# Mutating a minibinder against nucleoside diphosphate kinase

The target was a nucleoside diphosphate kinase from the Terrabacteria group.

Target sequence: MAVERTFLMVKPSGTERGLTGEVIRRVEQRGLSIKGLKQVKVSKKLAQDHYDEHRARPFFGELIAGLTRSPVVGIVVEGESAVAVVRSMLGTTNPVDSAPGTIRGDFATELAENIAHGSDSVKSAKREIALWFDKTELSK

Starting minibinder: SKPEKLMRKLRRAYRRAMRTASKKGKAEIKKLFKKAEKQFKILMKSKDPKKALAGENRLIKLLKKLSKAAEKNGEEELVDRAVKFHIYRQ

All structures and outcomes here were computed, and none was checked by experiment.

## H86->Y + Q90->T

Carrying H86->Y + Q90->T, the binder was predicted to bind far better than the starting design, which could not be placed reliably on the target. Y86, in the binder's fourth helix, rested against target H54. Just beyond that helix, binder T90 hydrogen-bonded to target H117, paired backbone to backbone with G118 and lay against D120. This pairing with a target strand may have anchored the binder's tail, although neither mutation was tested alone. The mutant became the working design.

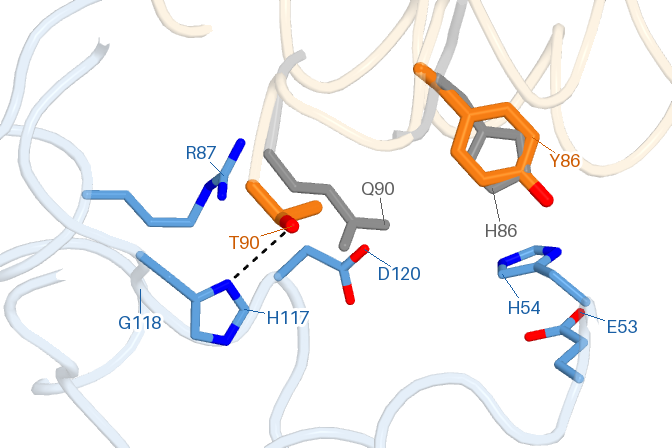
H86->Y + Q90->T beside target H54, H117, G118 and D120, with old side chains gray, new ones orange and target residues blue. Here and below, any dashes link polar atoms that lie close in one sampled model; the discussion ignores those that don't recur across predictions.

## L53->F + N57->A + I60->V

Grafting L53->F + N57->A + I60->V onto the working design loosened its predicted grip. All three sat in the binder's third helix. F53 kept leucine's contacts with target R87 and S88 but traded T92 for A84. A57 could not replace asparagine's hydrogen bond to target R87, a plausible cost, while V60 remained as marginal as isoleucine had been. The mutant was dropped.

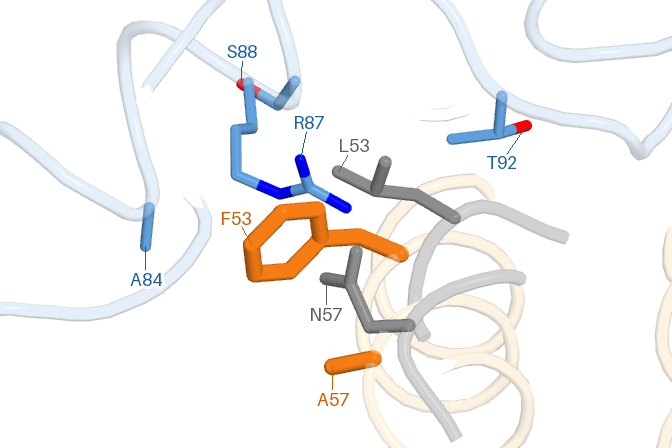
L53->F + N57->A with target A84, R87, S88 and T92.

## R89->L

R89->L was likely an improvement in binding. At the end of the binder's fourth helix, leucine kept arginine's backbone hydrogen bond to target R87 and its packing against T93. Removing a positive charge near target R87 may have helped. Elsewhere, binder E56 and K84 gained salt bridges to target R87 and E62, though binder Y88 left target L63 and the tail lost a hydrogen bond to target H117. The mutation was carried forward.

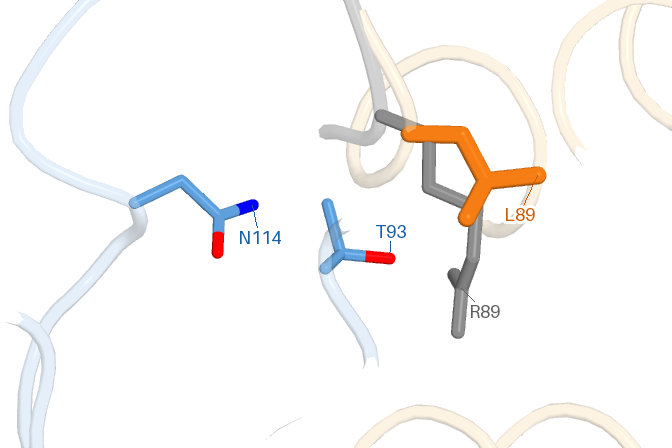
R89->L with target T93 and N114.

## L43->S + G55->A + R81->Q

The L43->S + G55->A + R81->Q mutant was predicted to bind more strongly than the working design. In the binder's second helix, L43 had leaned on target T92, whereas serine only grazed N94. Binder positions 55 and 81 had no lasting target contact before or after. The backbone of binder T90 gained a hydrogen bond to target R104, but the salt bridges from binder E56 and K84 disappeared. These contacts did not clearly explain the gain; alanine may have steadied the third helix better than glycine. All three mutations entered the working design.

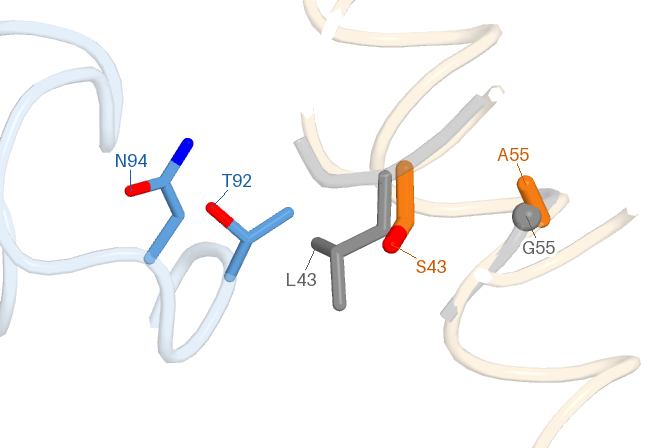
L43->S + G55->A with target T92 and N94.

## E56->T + Y88->L + L89->Q

With E56->T + Y88->L + L89->Q, modelled binding was severely impaired. Binder E56, in the third helix, had packed against the target's T92–T93 loop and hydrogen-bonded to the backbone and side chain of T93; the shorter threonine hardly reached the target. Binder Y88, in the fourth helix, had hydrogen-bonded to the same T93 backbone and nestled against target T93, A112 and N114, but leucine kept only a backbone bond to N114. Binder Q89 exchanged packing on target T93 for a hydrogen bond. The combined loss of hold on this loop probably explained the result, and the mutant was discarded.

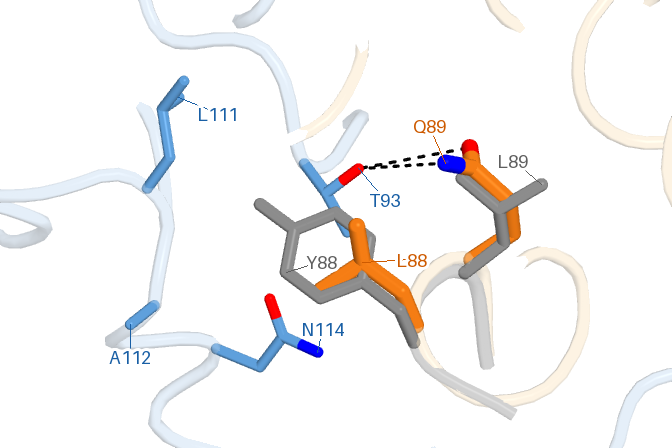
Y88->L + L89->Q with target T93, L111, A112 and N114.

## E56->R

Introducing E56->R greatly weakened the predicted grip. Arginine gave up glutamate's contacts with target T92 and T93 and bonded instead to the backbones of R87 and G91. It also brought a positive charge close to target R87 and R104. Repulsion and the lost T93 bonds probably both contributed, so glutamate stayed.

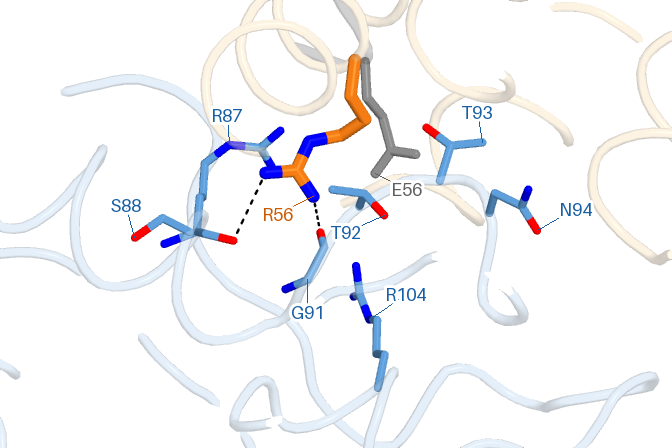
E56->R with target R87, G91, T92, T93 and R104.

## S1->N + L53->E + I60->R

S1->N + L53->E + I60->R was likely a major setback for binding. At the binder's N terminus, asparagine lost serine's contact with target P95. Binder E53 gained a hydrogen bond to target S88 but lost leucine's packing on T92. Binder R60 left target D120, where isoleucine had rested, and pressed against the like-charged R87. The hydrogen bond from binder N57 to target R87 and the salt bridge from binder K64 to target D120 also broke. Repulsion may have unsettled the third helix, but no mutation could be singled out, and none was kept.

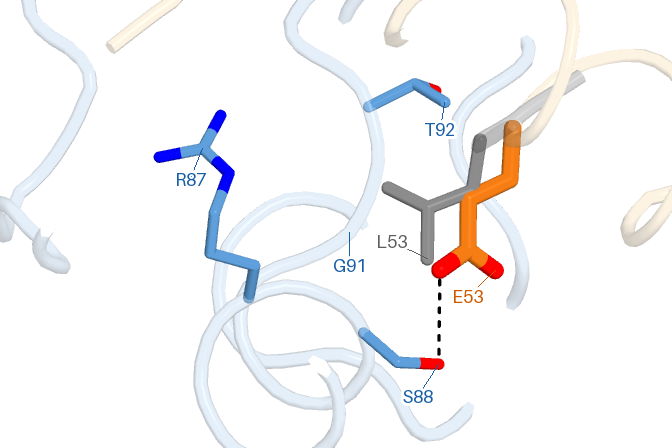
L53->E with target R87, S88, G91 and T92.

## E56->F

The E56->F mutant was expected to bind much less strongly than the working design. Phenylalanine still packed against target T92 and T93 but could not form glutamate's hydrogen bonds, and binder L89 lost its backbone bond to target R87. Filling the space was apparently insufficient at this polar site. The mutation was rejected.

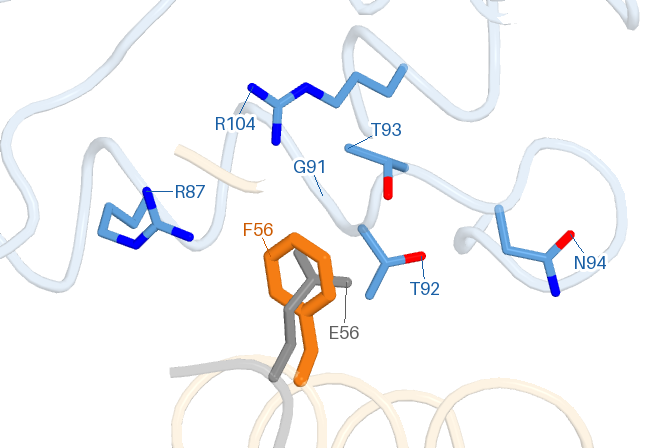
E56->F with target R87, T92, T93 and R104.

## E71->K

Carrying E71->K, the binder was essentially unchanged in predicted binding. Neither side chain at this third-helix position stayed in touch with the target, which probably explained why charge reversal was tolerated. The working design kept glutamate.

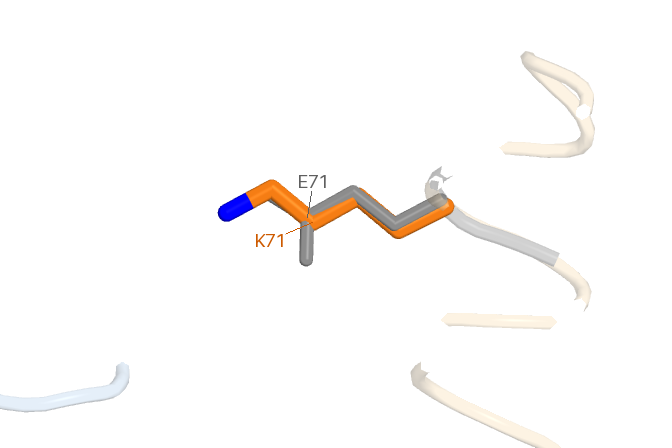
E71->K, with no target residue near enough to be drawn.

## S43->W + E71->K + T90->Q

Grafting S43->W + E71->K + T90->Q onto the working design loosened its modelled hold. Binder W43 added packing on target T92 and N94, although neighbouring binder M44 lost its packing on N94. K71 again stayed clear of the target and had been neutral alone. Binder Q90 kept the backbone bond to target R104 and hydrogen-bonded to D120, but lost threonine's bonds to H117 and G118. Losing the strand pairing was a plausible cause, though the tryptophan could also have contributed. The mutant was set aside.

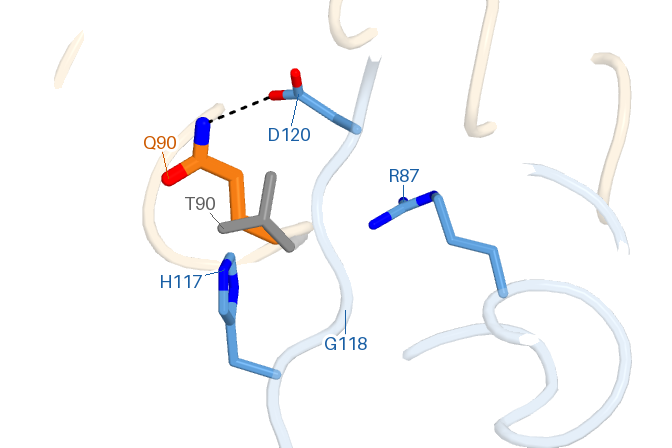
T90->Q with target R87, H117, G118 and D120.

## S1->V + E56->W + D80->W

S1->V + E56->W + D80->W was predicted to be a large setback. Binder V1 lost the contact with target P95. Binder W56, like phenylalanine, covered target T92 and T93 without hydrogen bonding. In the binder's fourth helix, D80 had formed a salt bridge with target R57 and touched P58 and F59; tryptophan packed on F59, E62 and L63 but gave up the bridge. The added bulk apparently could not compensate for the lost polar bonds, and nothing was carried forward.

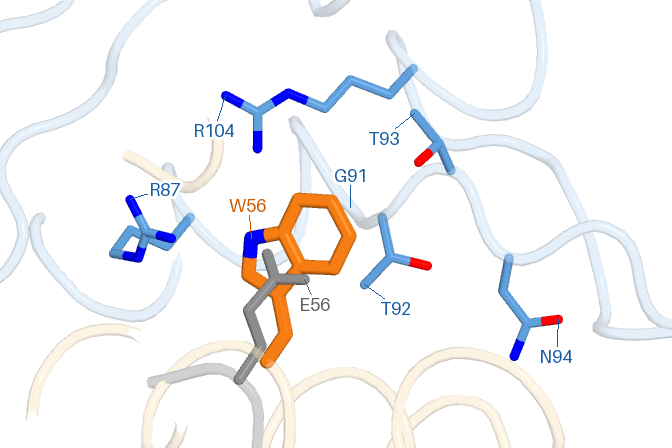
E56->W with target R87, T92, T93 and R104.

## L53->R + T90->S

The L53->R + T90->S mutant bound far less strongly than the working design in the prediction. Binder R53 still touched target T92 and bonded to the G91 backbone, but left S88 and placed its charge near R87 and R104. Binder S90 retained only the backbone bond to target R104, losing H117, G118 and D120. Serine has threonine's hydroxyl, so the missing methyl branch may have mattered for seating the tail, though repulsion at position 53 could also explain the decline. Both mutations were dropped.

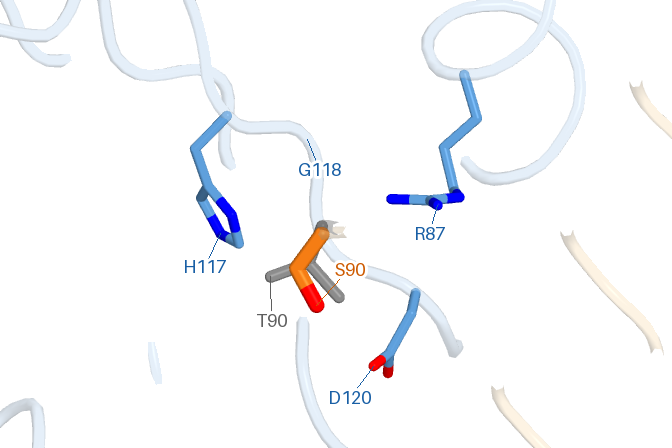
T90->S with target R87, H117, G118 and D120.

## E56->Q + Y88->H

With E56->Q + Y88->H, the binder was impaired in computed binding. Binder Q56 kept the packing on target T92 and the bond to the T93 backbone, but lost the other T93 contacts. Binder H88 still touched target T93 and kept its backbone bond to N114, but lost tyrosine's hydrogen bond to T93 and its packing on A112 and N114. Partial retention of these contacts may explain why the decline was milder than for the other position 56 mutants. The working design stood.

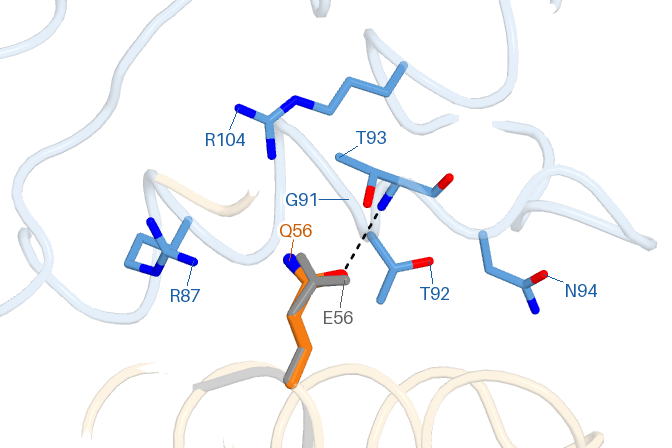
E56->Q with target R87, T92, T93 and R104.

## A52->V + E76->D + L89->V

Adding A52->V + E76->D + L89->V sharply loosened the predicted grip. Binder position 52, in the third helix, only skimmed the target with either residue. In the fourth helix, the shorter D76 lost glutamate's salt bridge to target R57. Binder V89 lost leucine's packing on target T93, and its backbone bond moved from target R87 to R104. Reduced reach at either shortened position could have been responsible. The mutant was not retained.

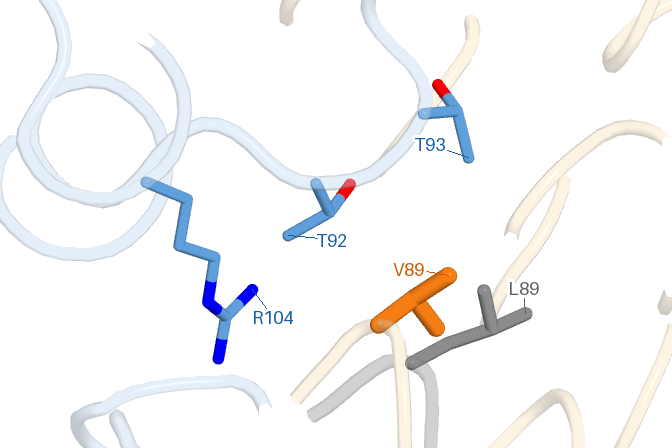
L89->V with target T92, T93 and R104.

## I87->E

I87->E was likely a setback for binding. From the binder's fourth helix, isoleucine had fitted against target Y51, H54 and L63. Glutamate still touched Y51 and H54 and added a hydrogen bond to H54, but lost L63. Binder K64 also lost its salt bridge to target D120. The new bond probably did not repay the cost of placing a charge in a largely hydrophobic patch, and isoleucine stayed.

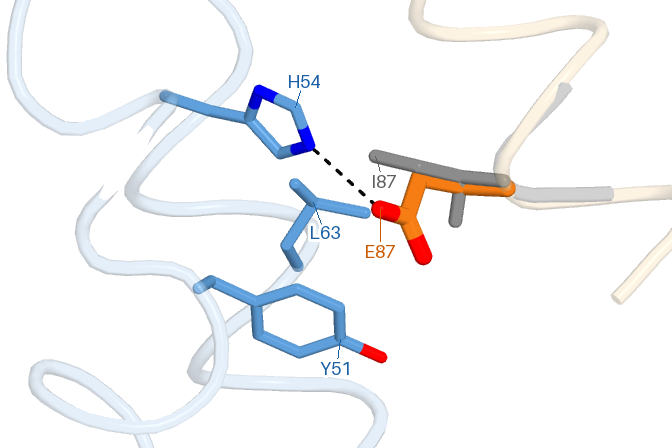
I87->E with target Y51, H54 and L63.

## A52->Y + V83->L + K84->L

The A52->Y + V83->L + K84->L mutant was predicted to bind much more weakly than the working design. Binder Y52 gained packing on target T92 and a hydrogen bond to the A99 backbone. In the fourth helix, L83 added target R57 to valine's contacts with H54 and F59, and L84 lay against F59 as lysine had. However, binder E56 lost its packing on target T93, and binder I60 and K64 lost their contacts with target D120. Extra bulk may have displaced the third helix. The mutant was discarded.

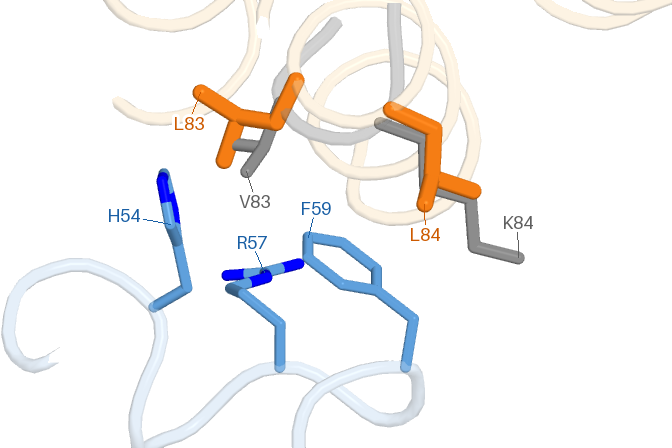
V83->L + K84->L with target H54, R57 and F59.

## The final design

The best design carried L43->S + G55->A + R81->Q + H86->Y + R89->L + Q90->T. It had a confidently modelled interface and far better predicted binding than the start.

Final sequence: SKPEKLMRKLRRAYRRAMRTASKKGKAEIKKLFKKAEKQFKISMKSKDPKKALAAENRLIKLLKKLSKAAEKNGEEELVDQAVKFYIYLT

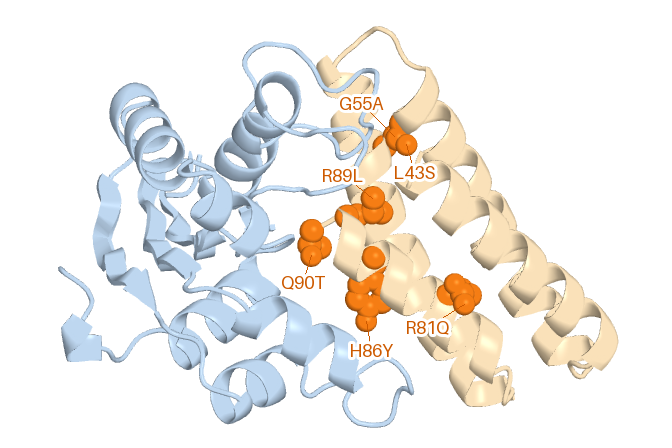
The final complex, with the target pale blue, the binder pale orange and side chains that differ from the start as orange spheres.

## What the predictions favored

The clearest preference was for glutamate at binder position 56, hydrogen-bonded to target T93; arginine or phenylalanine alone was very costly. Single mutations also favored hydrophobic isoleucine over glutamate at binder 87, against target Y51, H54 and L63, and leucine over arginine at binder 89, against target T93.

Combined mutations gave less certain support to the rest. At the binder's C-terminal end, the predictions favored Y86 against target H54, Y88 spanning target T93, A112 and N114, and T90 paired with the target's H117–G118 strand. They also favored acidic binder E76 and D80 opposite target R57, nonpolar binder L53 against target S88 and T92, and binder N57 bonded to target R87. Binder I60 and K64 met target D120, with contacts that were often lost in poorer mutants.

The predictions disfavored positive charge near target R87 and R104, side chains too short to reach their partners, and added bulk that came at the expense of existing hydrogen bonds or salt bridges.